Researcher: The target is SdhE, an FAD assembly factor from Aeromonadales, and the binder is an antibody Fv.

Target sequence: MQDIEWGKIKWQSRRGMRELDLMLLPFVEHDLPNMDEAAVDAYIDLLKATDLELFRWLHGSAEPDSKSRKDMIATIIKCHEGRKGREGV

Starting Fv: VH: EVQLQQSGPELVKPGASVKISCKASGYDFTFGNMNWVKQSHGKSLEWIGDINPYGGGASYNQKFKARATLTVDKSSSTAYMELRSLTSEDSAVYYCVKELEDKEKGEINEVWGTGTTVTVSS VL: DIVMTQSPASLAVSLGQRATISCRASKSIRIEGYNLLHWYQQKPGQPPKLLIYLASNLASGVPVRFSGSGSGTDFTLNIHPVEEEDVATYYCQHVLQLPFTFGSGTKLEIK

What does the binding site look like?

Modeller: It spans helices and loops. Target M17, L52 and F55 offer nonpolar surface, amid acidic residues such as E19, D45, D51, E53 and D65 and basic ones such as R15, K48, R56 and R69. The heavy chain mainly covers the stretch from D45 to E53, while the light chain sits around F55 and R56. Antibody residues are labelled heavy or light and numbered sequentially along each chain. All structures and binding effects here are computed, not measured.

Researcher: Each step is compared with the reference, the best design so far. What does light Q97G, in CDR-L3, do to the starting Fv?

Modeller: It is predicted to improve binding, so it becomes the reference. The glutamine only grazes target S61 and A62, and glycine remains marginally in touch with those and R56. Elsewhere, light L36 loses its packing against target F55. These contacts do not explain the gain. Possibly glycine's flexibility suits a loop whose neighboring residues, light V95 and L96, hydrogen-bond to the target through their backbone.

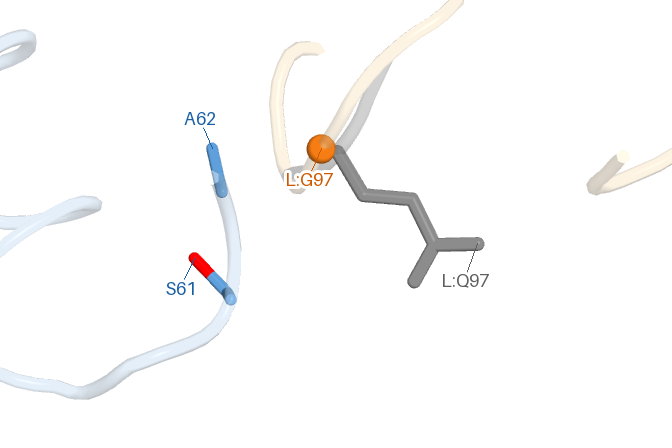
Light Q97G is shown with the old side chain in gray, the new residue in orange, and target S61 and A62 in blue. In every panel, a dashed line is a polar contact in that particular model; the text follows the consensus of the predictions, so the two can differ.

Researcher: With that glycine carried forward, how does heavy N52E in CDR-H2 fare?

Modeller: It is strongly disfavored by the calculation. The asparagine hydrogen-bonds to target D45 and rests against R69. Glutamate gives up the D45 bond for a salt bridge with R69 and hydrogen bonds to target S66. Although other hydrogen bonds also appear, heavy D28 loses its salt bridge to target K48, heavy F31 leaves target A49 and T50, and heavy D50 comes near the like-charged target D65. The new bonds apparently cannot make up for that disruption.

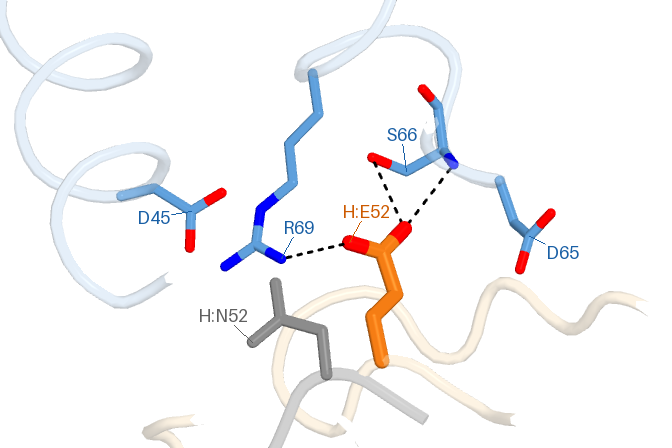
Heavy N52E is shown with target D45, D65, S66 and R69.

Researcher: What about a shorter polar residue there, heavy N52S?

Modeller: It underperforms in silico by a wide margin. Serine makes no lasting contact with the target, and the binder shifts position. Heavy N33 loses its hydrogen bonds to target D65 and R69, as does heavy K103 its bond to the target R14 backbone. Serine is probably too short to reach D45 as asparagine does.

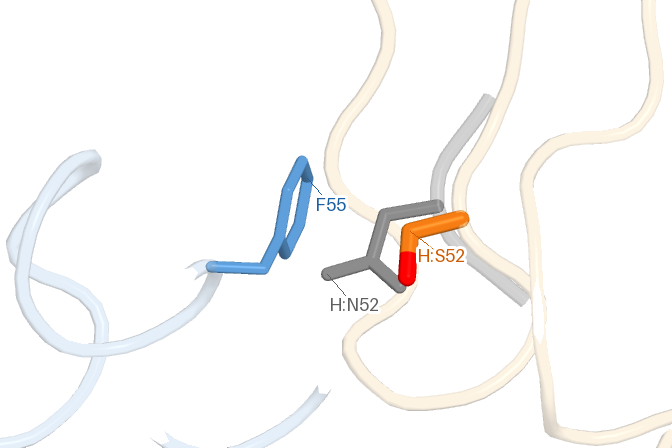
Heavy N52S is shown with target F55, with the old binder laid onto the new pose.

Researcher: What comes of light V95Y in CDR-L3?

Modeller: The predicted effect is negative, so valine stays. Both residues hydrogen-bond to target R56 through their backbone, and the aromatic ring adds no contact of its own. Light L36 gains packing against R56, while heavy K103 loses its bond to the target R14 backbone. Those changes offer no clear cause, though the extra bulk may be awkward to accommodate.

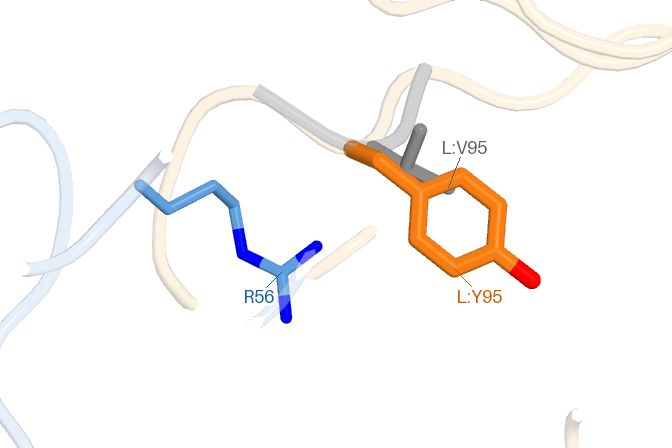
Light V95Y is shown beside target R56.

Researcher: And light F100W, in the same loop?

Modeller: That substitution is expected to reduce affinity sharply. Phenylalanine lies against target R56, a suitable pairing of a flat ring with arginine. With tryptophan, the complex cannot be placed reliably, so there are no new contacts to interpret. The larger ring may not fit, but that is a guess from its shape.

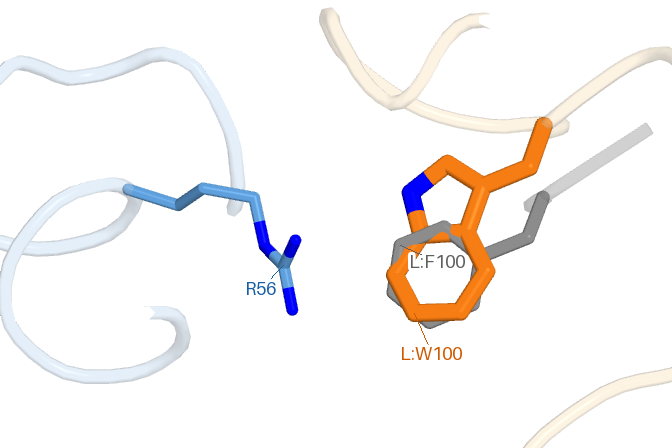
Light F100W is shown with target R56.

Researcher: Turning to CDR-H3, what does heavy E99L do?

Modeller: It is predicted to impair binding severely. In the reference, the glutamate hydrogen-bonds to target T50 and sits against both T50 and L52. The leucine variant yields no trustworthy arrangement of the complex. A leucine side chain cannot form that hydrogen bond, which suggests that polarity matters here.

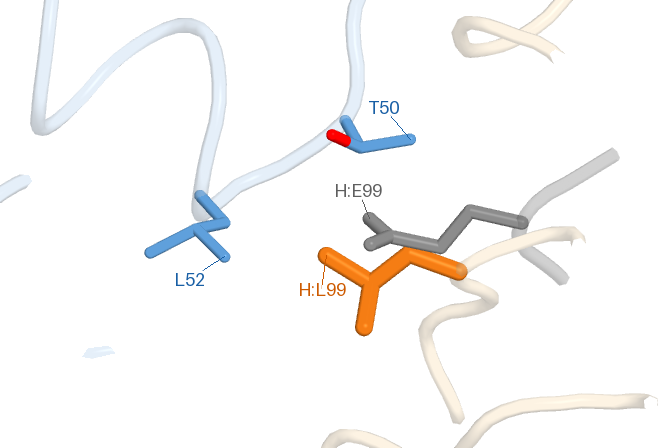
Heavy E99L is shown with target T50 and L52.

Researcher: How does an aromatic residue compare, heavy E99F?

Modeller: It also greatly underperforms the reference in silico. Phenylalanine still touches target T50, but the hydrogen bond is gone, and neither it nor heavy I108 keeps contact with target L52. Taken together, the two hydrophobic substitutions suggest that the T50 hydroxyl needs a polar partner, since covering a hydroxyl without bonding to it is generally costly.

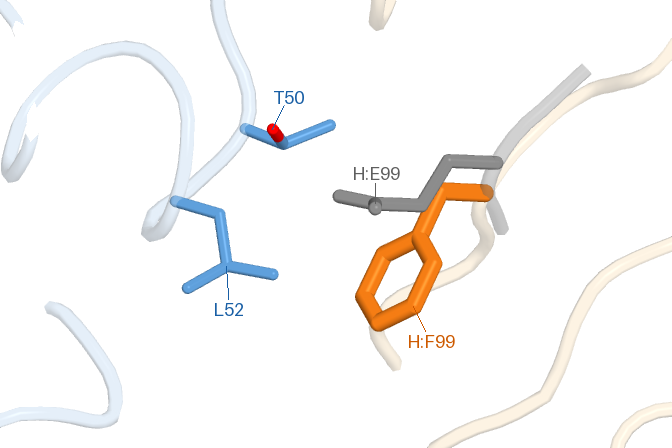
Heavy E99F is shown with target T50 and L52.

Researcher: What happens with heavy N33Y in CDR-H1?

Modeller: The predicted effect is strongly negative. Like asparagine, tyrosine lies against target E53, bonds to it through the backbone, and hydrogen-bonds to D65 and R69. It even adds contact with target W57. Along the same loop, however, heavy D28 and T30 lose their bonds to target K48, and heavy F31 comes off target A49. The bulky, rigid ring seems to be accommodated at its neighbors' expense.

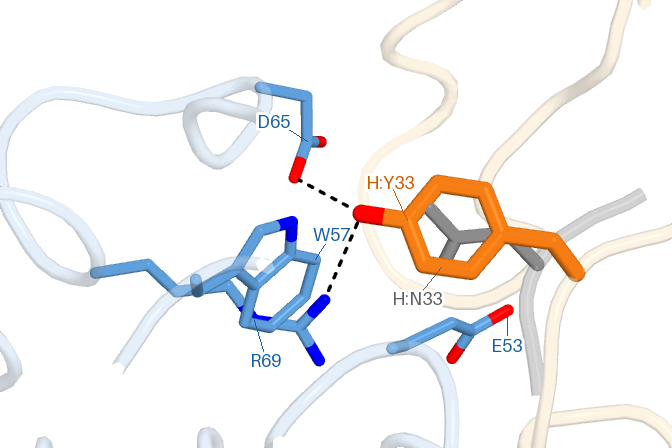
Heavy N33Y is shown with target E53, W57, D65 and R69.

Researcher: Heavy N52Q keeps the amide in CDR-H2 and adds a methylene. What is the result?

Modeller: The calculation disfavors it heavily. Glutamine rests against target D65 and R69 but misses the hydrogen bond to D45. Among other changes, the salt bridge from heavy D28 to target K48 disappears, although light L36 regains target F55. Glutamate, serine and glutamine all lose the D45 bond, so the position appears to need both asparagine's amide and its length.

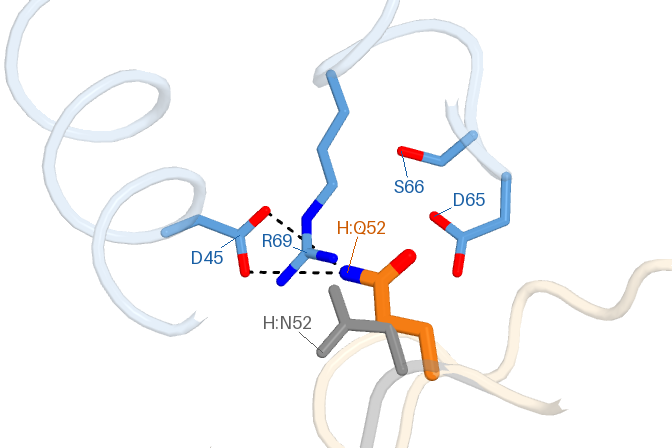
Heavy N52Q is shown with target D45, D65, S66 and R69.

Researcher: What about heavy K103L in CDR-H3?

Modeller: Predicted binding is essentially unchanged, and the reference keeps its lysine. Leucine drops the hydrogen bond to the target R14 backbone and only brushes R15, G16 and D51. Meanwhile, target F55 gains contact with light L36 and loses it with light E32. The R14 bond seems to contribute little, which also makes it an unlikely explanation for the light V95Y result.

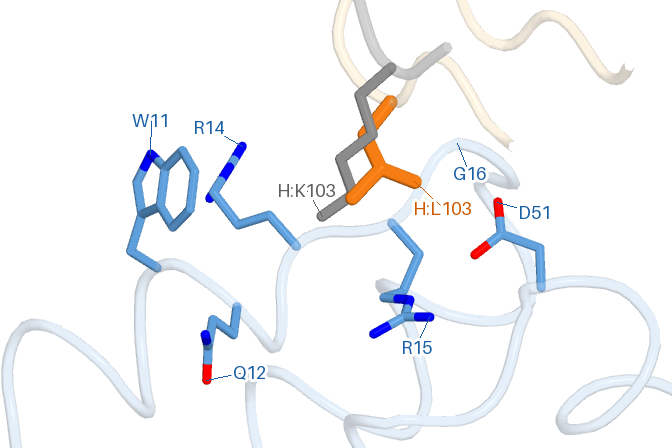
Heavy K103L is shown with target W11, Q12, R14, R15, G16 and D51.

Researcher: How does light Y34R in CDR-L1 fare?

Modeller: It is expected to enhance affinity, and it joins light Q97G in the new reference. Tyrosine lies against target M17, E19 and F55 and hydrogen-bonds to E19. Arginine keeps the M17 and F55 contacts and forms a salt bridge with E19, while light L36 returns to F55. The likely advantage is that arginine's long stem still covers nonpolar surface while its charged tip complements the acid.

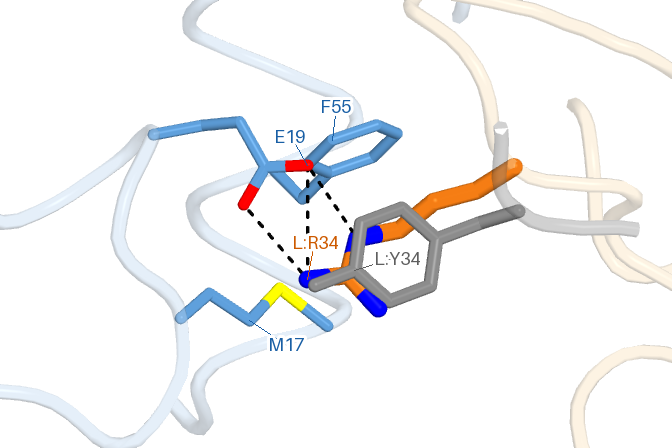
Light Y34R is shown with target M17, E19 and F55.

Researcher: From that reference, what does light L54E in CDR-L2 do?

Modeller: It is predicted to impair binding greatly. The leucine makes a hydrophobic contact with target L52. No dependable binding position emerges for the glutamate variant, so its contacts are unknown. A plausible reason is the cost of taking a carboxylate out of water and setting it against a nonpolar side chain.

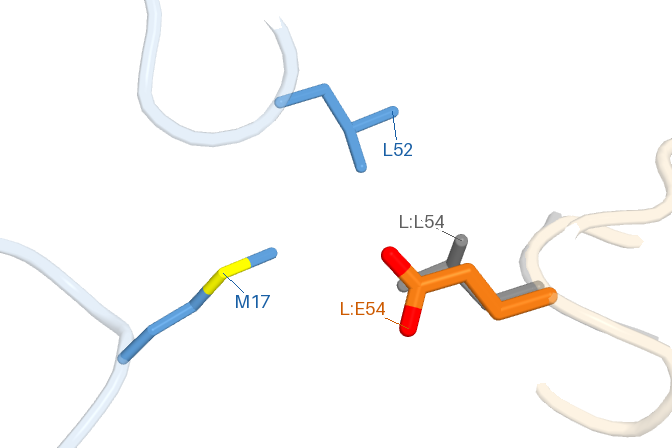
Light L54E is shown with target M17 and L52, with the variant laid onto the earlier design's pose.

Researcher: And heavy E101D, a shorter acid in CDR-H3?

Modeller: The predicted effect is neutral, so glutamate stays. Either acid touches target T50 and D51 and hydrogen-bonds to the D51 backbone, while sitting close to that residue's negative charge. Aspartate adds a salt bridge with target R15, and heavy T30 gains packing against target K48. The contacts do not reveal why these additions bring no benefit.

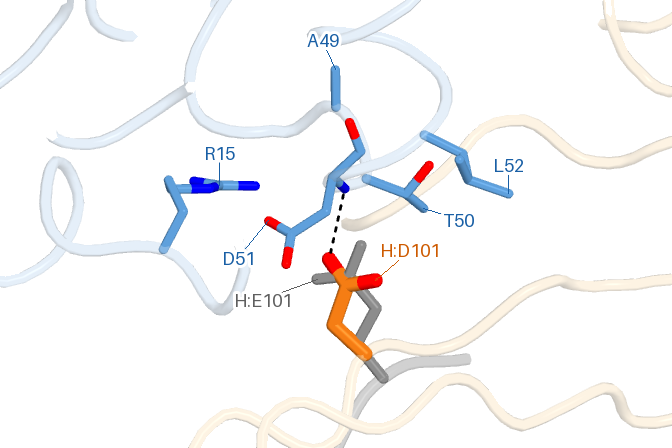
Heavy E101D is shown with target R15, A49, T50, D51 and L52.

Researcher: What does heavy N33M do in CDR-H1?

Modeller: It roughly matches the reference in silico and is not carried forward. Methionine preserves the backbone bond and packing with target E53, and it trades the hydrogen bonds to D65 and R69 for packing against D65. Heavy D50 also ceases to sit near the like-charged target E53, which may offset a loss. Unlike tyrosine, this flexible side chain leaves the loop's bonds to target K48 intact, and that may be why it is tolerated.

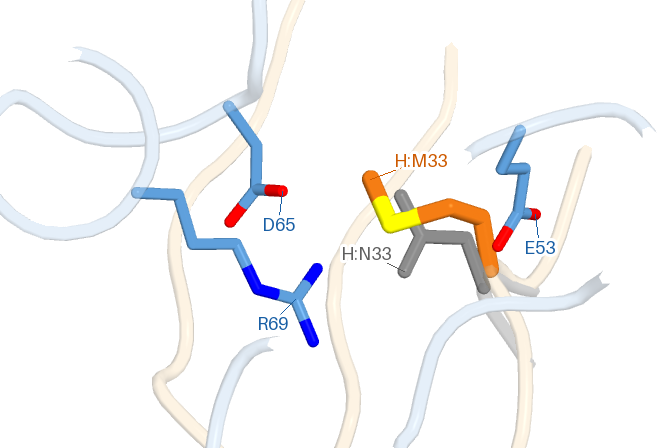
Heavy N33M is shown with target E53, D65 and R69.

Researcher: What about its neighbor, with heavy G32T?

Modeller: This step is expected to reduce affinity substantially. Glycine's backbone hydrogen-bonds directly to the backbone of target K48. Threonine loses that bond and touches T50 instead. Heavy D28 and T30 also let go of K48, and heavy F31 loses target A49. Such a close backbone approach probably depends on glycine's small size or conformational freedom.

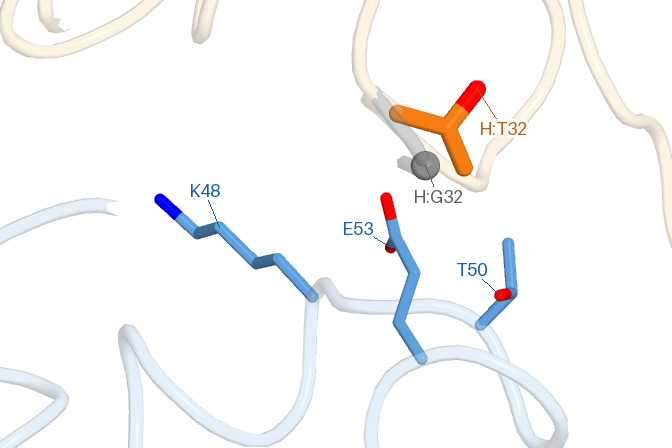
Heavy G32T is shown with target K48, T50 and E53.

Researcher: How does heavy I108G in CDR-H3 turn out?

Modeller: The calculation shows no real preference, and the reference stands. Isoleucine leans on target L52, whereas glycine has no persistent contact, and heavy E99 loses its L52 packing too. These heavy-chain contacts with L52 therefore look dispensable, which supports the idea that heavy E99 matters chiefly for its bond to target T50.

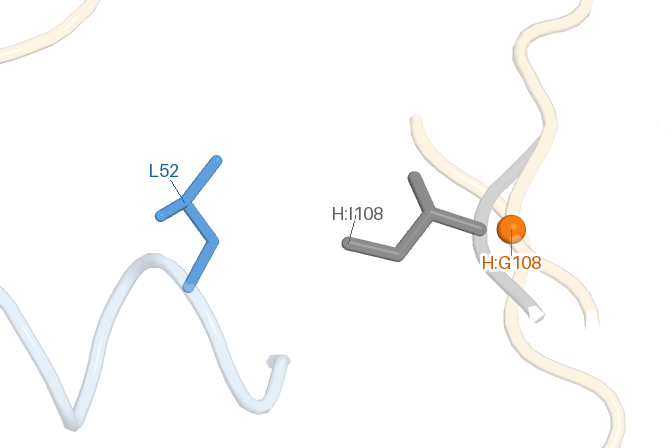
Heavy I108G is shown with target L52.

Researcher: Which design is best overall?

Modeller: The Fv with light Q97G + Y34R, which outperforms the starting design in silico and has a confidently predicted interface.

Final Fv: VH: EVQLQQSGPELVKPGASVKISCKASGYDFTFGNMNWVKQSHGKSLEWIGDINPYGGGASYNQKFKARATLTVDKSSSTAYMELRSLTSEDSAVYYCVKELEDKEKGEINEVWGTGTTVTVSS VL: DIVMTQSPASLAVSLGQRATISCRASKSIRIEGRNLLHWYQQKPGQPPKLLIYLASNLASGVPVRFSGSGSGTDFTLNIHPVEEEDVATYYCQHVLGLPFTFGSGTKLEIK

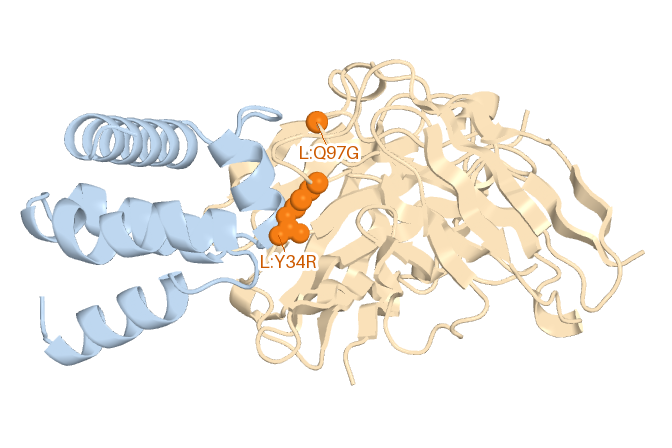
The whole final complex is shown with the target in pale blue, the binder in pale orange, and the changed residues, light Q97G + Y34R, as orange spheres.

Researcher: What does this target want from a binder?

Modeller: On the heavy chain, the predictions favor precisely placed polar groups: N52 facing target D45, E99 bonding to target T50, and G32 meeting the backbone of target K48, with heavy D28 and T30 also holding that lysine. On the light chain, they favor arginine at 34 to span target M17, F55 and E19, leucine at 54 against target L52, phenylalanine at 100 against target R56, and glycine at 97. There is more latitude at heavy 101, 103 and 108, at least for the substitutions tried, and heavy 33 accepts methionine.

They argue against larger aromatics at heavy 33, light 95 and light 100, hydrophobic residues at heavy 99, an acid at light 54, a branched side chain at heavy 32, and a change of length at heavy 52. A substitution that adds local contacts is still disfavored in these predictions when CDR-H1 loosens its hold on target K48.